Interviewer: A tryptophan in one of the target's loops lies under two binder helices at once. The target is a pyridoxamine 5'-phosphate oxidase N-terminal domain-containing protein from unclassified Chloroflexota, possibly just one domain of it.

Its sequence is: MNSRRTTKPKTTKKSASAGAGGPDGAAAPRATRPRMPKGYGVPKTERGMMPWATTRKMLERAQSYWLVTIDADGKPHLVGQWGAWIDERWYFEGGEDTKWARNVAREPRIAVGAESGTTAVMIEGRAERVPTVDRPTAQRITKQYGVKYGRTYKYRPKPEQWEKGGYVLTPAKVFAWDVRGFPRTVTRYQFGG

The starting minibinder, 63 residues long, is: GRRRKYFIKRLQELFAKAQDDKTDREELLQEVKKLQKEIEADDGNNEDAMTAIHQLLQMVRNR

How do they meet?

Designer: That tryptophan, Trp82, touches Phe15 on the binder's first helix and Ala52 and Gln55 on its third. The first helix also follows the target loop from Thr152 to Tyr155, while the third reaches from the target's Val79 strand toward Glu93 and Trp100. These structures and all the binding outcomes are predictions from modeling, not measurements.

Interviewer: Each step mutates the parent, meaning the best design so far. How does Q55K/Q58Y, in the third helix, change binding?

Designer: It erodes predicted binding. Binder Gln58 hydrogen-bonds to the target's Gln81, Trp100 and Glu93 backbone; tyrosine gives that up to lie against Gly94 and Gly95. Lys55 bonds to the Glu93 backbone, where glutamine reached the side chain. Nearby, binder Thr51 and His54 lose touch with target Gly80 and Val79. New hydrogen bonds elsewhere apparently don't compensate, and this step can't apportion blame between the mutations.

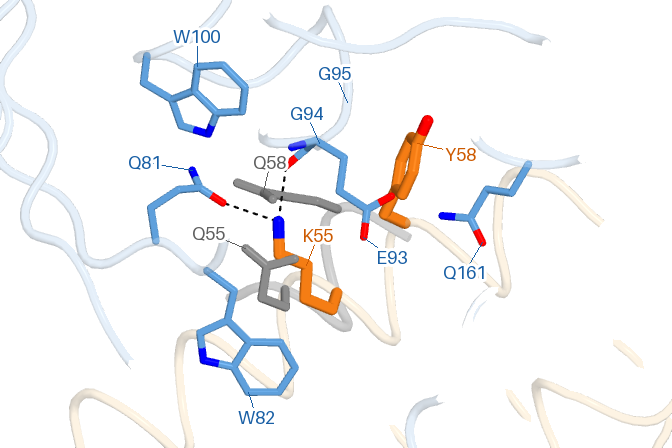
Q55K/Q58Y near target Gln81, Trp82, Glu93 and Trp100, with old side chains gray, new ones orange and target residues blue. In every panel, a dashed line is a polar contact in that particular model; the text counts only contacts that most of the models share.

Interviewer: Would Q55N compromise the binder's hold?

Designer: Yes, the hold is expected to weaken. Asparagine still touches the target's Trp82 but loses the hydrogen bond to Glu93. It offers the same amide on a side chain one carbon shorter, so reach is probably the problem.

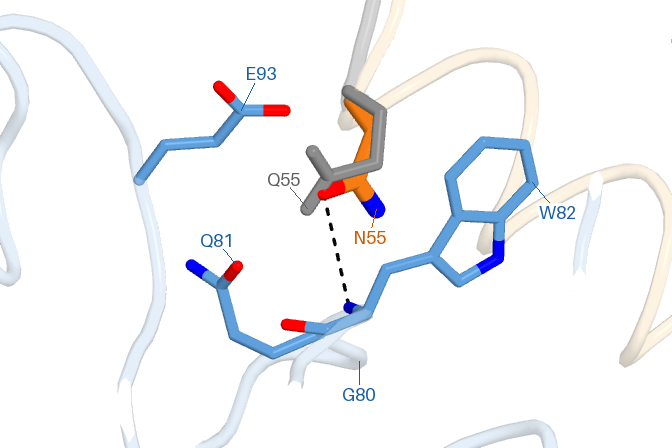
Q55N beside target Gln81, Trp82 and Glu93.

Interviewer: Evaluate H54M: better binder, worse or equivalent?

Designer: A worse binder, by prediction. His54, in the third helix, rests against the target's Val79, while methionine finds no lasting contact. A hydrophobic side chain might seem a good partner for valine, but a flat ring may stay in place better than a flexible chain.

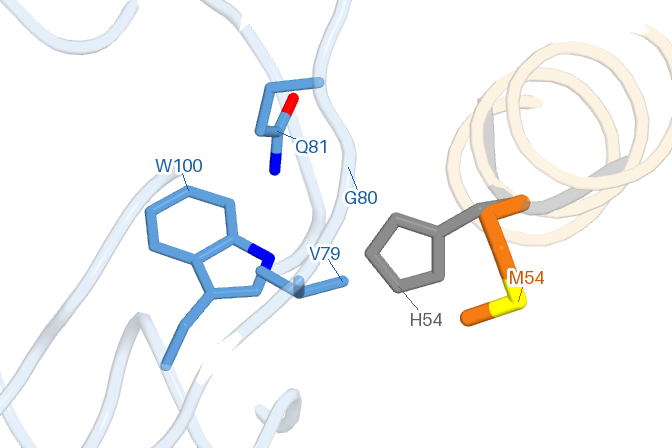
H54M near target Val79, Gly80 and Gln81.

Interviewer: Does E47Q improve or worsen binding?

Designer: Neither; it looks neutral in the model, and the parent stays. Glutamate and glutamine at this third-helix position both just graze the target's Trp66. Glutamine keeps the shape and drops the charge, which suggests the negative charge is dispensable.

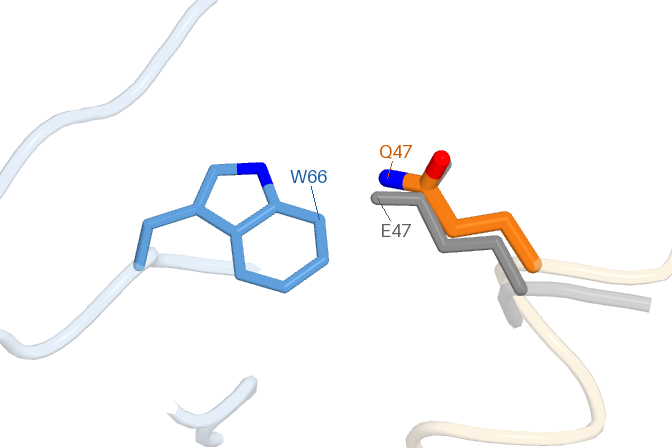
E47Q next to target Trp66.

Interviewer: Good or bad for binding: M59L?

Designer: Good, the prediction says, and this becomes the parent. Both residues lie against the target's Tyr155 from the third helix. Leucine is branched and less flexible, so it may seat more firmly on the ring. Other binder residues gain too: Gln12 settles against target Thr152, Gln19 hydrogen-bonds to the Arg156 backbone, and Gln55 leans on Gln81.

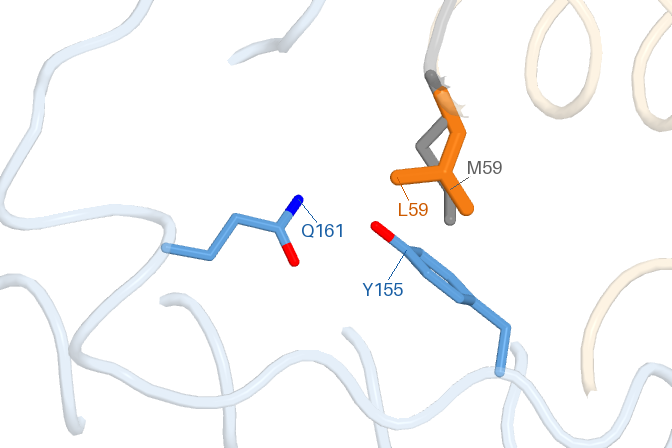
M59L with target Tyr155 and Gln161.

Interviewer: With Leu59 in place, what does Q55K alone do?

Designer: It erodes predicted binding severely. In this parent, Gln55 lies against the target's Gln81 and Trp82 and hydrogen-bonds to Gln81. Lysine keeps Trp82, touches Tyr155 and forms a salt bridge with Glu93. That sounds attractive, but Gln81 is abandoned, binder Gln58 loses its bonds to the Glu93 backbone and Trp100, and binder Gln19 loses Arg156. The salt bridge seems to cost more in neighboring interactions than it returns.

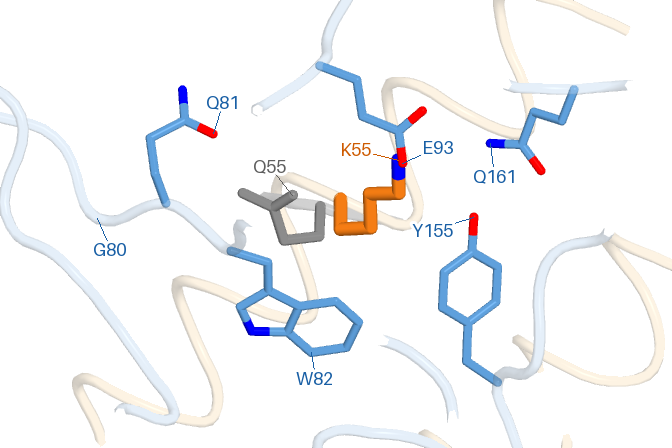
Q55K among target Gln81, Trp82, Glu93 and Tyr155.

Interviewer: Is A41E likely to loosen the hold?

Designer: Unlikely; the computed hold stays about the same, so Ala41 remains. The position is in the binder's second helix, and neither residue engages the target, which probably explains the tolerance for a charge.

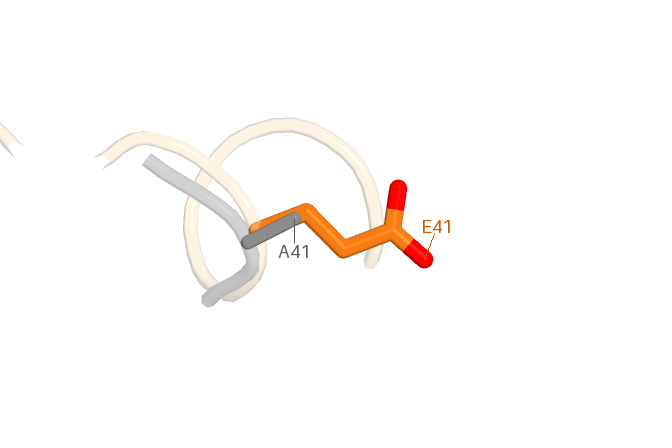
A41E, with no target residue close enough to be drawn.

Interviewer: How do you rate Q58L against the parent?

Designer: As a far worse binder in the model. Gln58 hydrogen-bonds to the target's Glu93 backbone and Trp100 while touching Gly94 and Thr98. Leucine's side chain can't hydrogen-bond, and only the Gly94 contact survives. Binder Gln12, Gln19 and Gln55 also lose interactions. Leucine seems to remove a polar anchor and offer little in exchange.

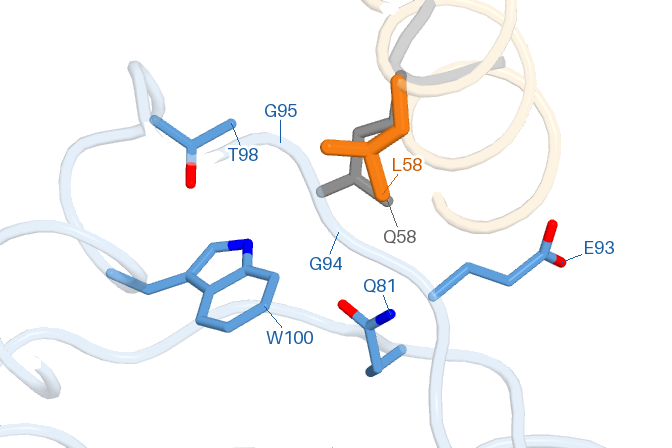
Q58L facing target Glu93, Gly94, Thr98 and Trp100.

Interviewer: Can you tell me whether E47R/D48S helps or hurts?

Designer: It hurts predicted binding badly. Arg47 lies against the target's Trp66, as Glu47 does in this parent. Binder Asp48 skims target Ser64 and Tyr153, and serine keeps only the latter. Although binder Gln55 gains a bond to the Trp82 backbone, Gln19 loses its bonds to the Lys154 and Arg156 backbone, and Gln12 slips off Thr152. Removing two acids and adding a base may suit this lysine- and arginine-rich target poorly, but neither mutation is isolated here.

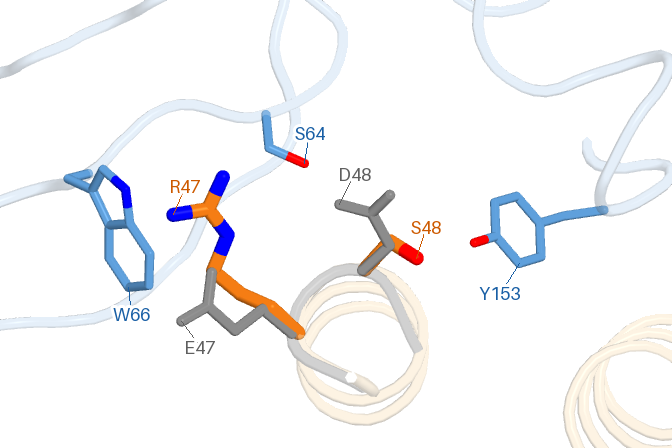
E47R/D48S near target Ser64, Trp66 and Tyr153.

Interviewer: Is E47K good or bad?

Designer: Very bad for modeled binding. Lysine keeps the contact with target Trp66, yet the distant binder residues Gln12 and Gln19 again lose their contact with Thr152 and bond to Arg156, respectively. Since glutamine was tolerated, I suspect the added positive charge more than the missing negative one. The local contacts don't explain the drop.

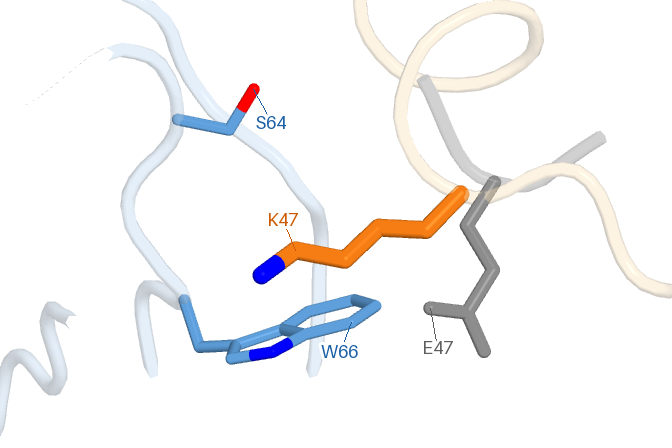
E47K beside target Ser64 and Trp66.

Interviewer: And how does E47Y affect binding?

Designer: It erodes it in the prediction, though less than lysine does. Tyrosine keeps the target's Trp66 and adds Ser64, so extra contact doesn't guarantee a gain. It is uncharged, so perhaps its bulk is unwelcome, but the contacts don't settle that.

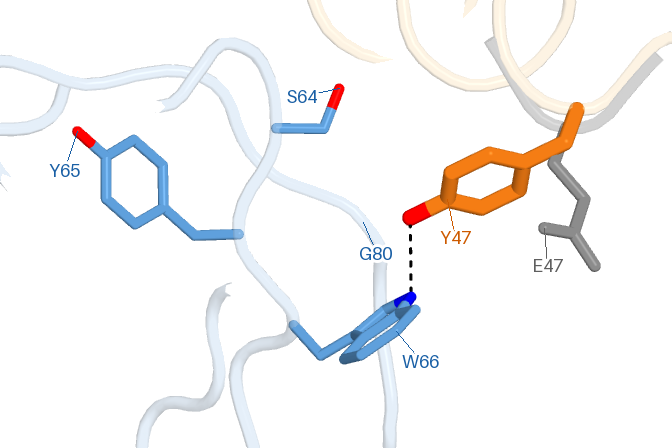
E47Y with target Ser64, Tyr65 and Trp66.

Interviewer: Would A16L/D43P compromise the hold?

Designer: Unlikely; the hold is predicted to tighten, and this becomes the parent. Ala16, in the first helix, doesn't engage the target, whereas leucine reaches Lys154, plausibly along the hydrocarbon part of that side chain. Position 43 is in a binder loop and stays off the target with either residue, though proline might stiffen the loop. The new contact is suggestive, but the gain belongs to the pair.

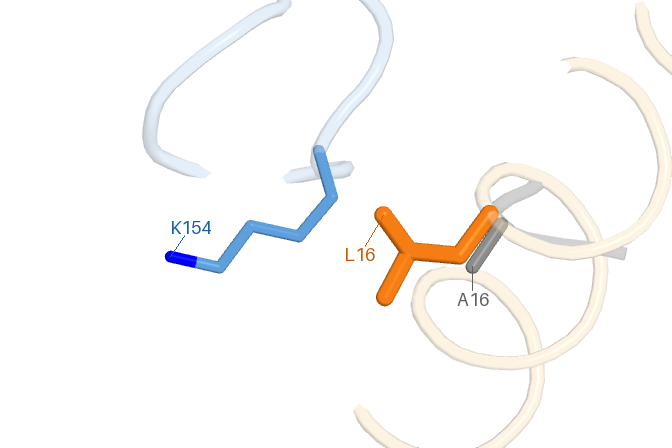
A16L beside target Lys154.

Interviewer: On that parent, is Y6E/Q55K better, worse or equivalent?

Designer: Worse, as computed. Position 6, in the first helix, stays clear of the target before and after. Lys55 again trades the target's Gln81 for Tyr155 and a salt bridge with Glu93. Binder Gln58 loses the Glu93 backbone bond and its Thr98 contact, and binder Ile8 leaves Thr152. This resembles Q55K alone, though Y6E may contribute.

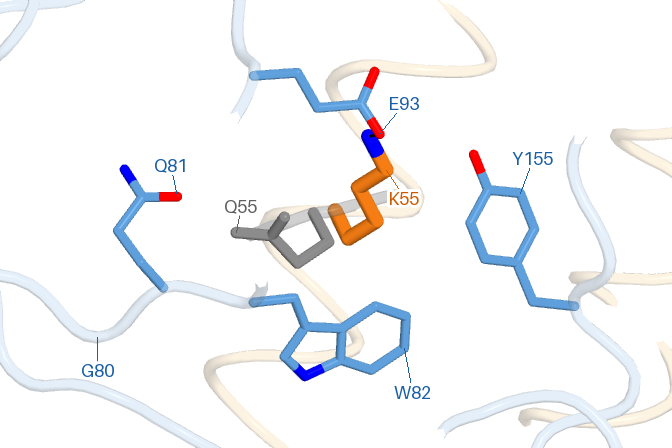
Q55K near target Gln81, Trp82, Glu93 and Tyr155.

Interviewer: Does N45L/Q55K improve or worsen things?

Designer: It worsens predicted binding. Neither asparagine nor leucine at binder loop position 45 engages the target. Lys55 leaves Gln81 and pairs with Glu93, and binder Gln58 loses its bonds to the Glu93 backbone and Trp100. That recurring disturbance points to the lysine, without clearing N45L.

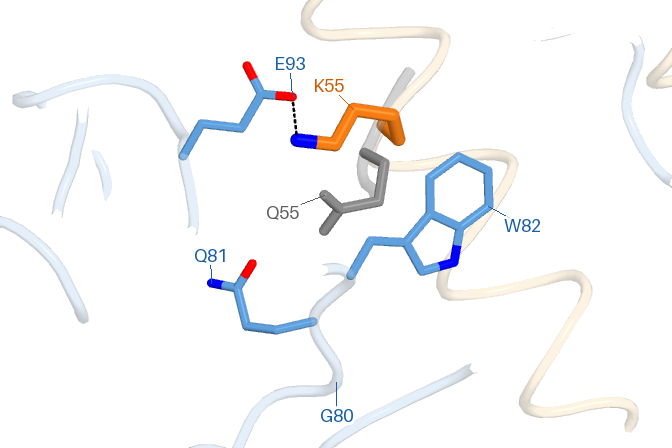
Q55K alongside target Gly80, Gln81, Trp82 and Glu93.

Interviewer: Good or bad: Q58Y by itself?

Designer: Neither; modeled binding is about the same, and the parent is kept. Tyrosine gives up glutamine's hydrogen bonds but spreads across the target's Glu93, Gly94 and Gly95. Binder Gln55 gains a hydrogen bond to Glu93, and Thr51 reaches Trp82. So the bonds at position 58 appear replaceable: a broad ring over glycines may repay their loss where leucine can't. It also hints that Q55K drove the loss when these two were paired, although that parent was different.

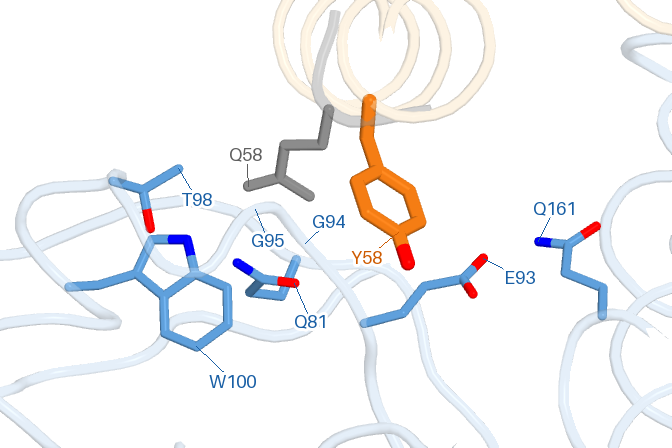
Q58Y with target Glu93, Gly94, Gly95 and Trp100.

Interviewer: Which design comes out best overall?

Designer: The one carrying A16L/D43P/M59L. It is predicted to bind far better than the start, with a confidently modeled interface.

Its sequence is: GRRRKYFIKRLQELFLKAQDDKTDREELLQEVKKLQKEIEADPGNNEDAMTAIHQLLQLVRNR

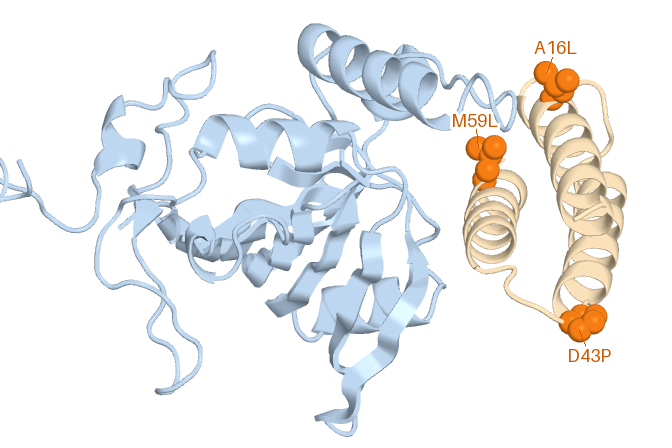
The final complex, with the target pale blue, the binder pale orange and side chains that differ from the start as orange spheres.

Interviewer: What does this target want from a binder?

Designer: The predictions favor hydrophobic cover for its aromatic residues. Binder Leu11, Phe15 and Ala52 meet the target's Trp82 and Tyr153 between them, while Ile8 touches Thr152, and Gln12 and Gln19 hydrogen-bond to the backbone of that same target loop. Those binder positions were never varied, so their importance is inferred from structure. Leucine is favored at 59, against target Tyr155, and Leu16, against Lys154, is favored together with Pro43.

Along the third helix, the predictions favor histidine at 54 by target Val79 and glutamine at 55 by Gln81 and Trp82. Position 58 takes glutamine for hydrogen bonds or tyrosine for broad contact, and 47 takes glutamate or glutamine by Trp66. They disfavor methionine at 54, asparagine at 55, leucine at 58, and positive charge or tyrosine at 47. They also consistently disfavor lysine at 55, even when it forms a salt bridge with the target's Glu93.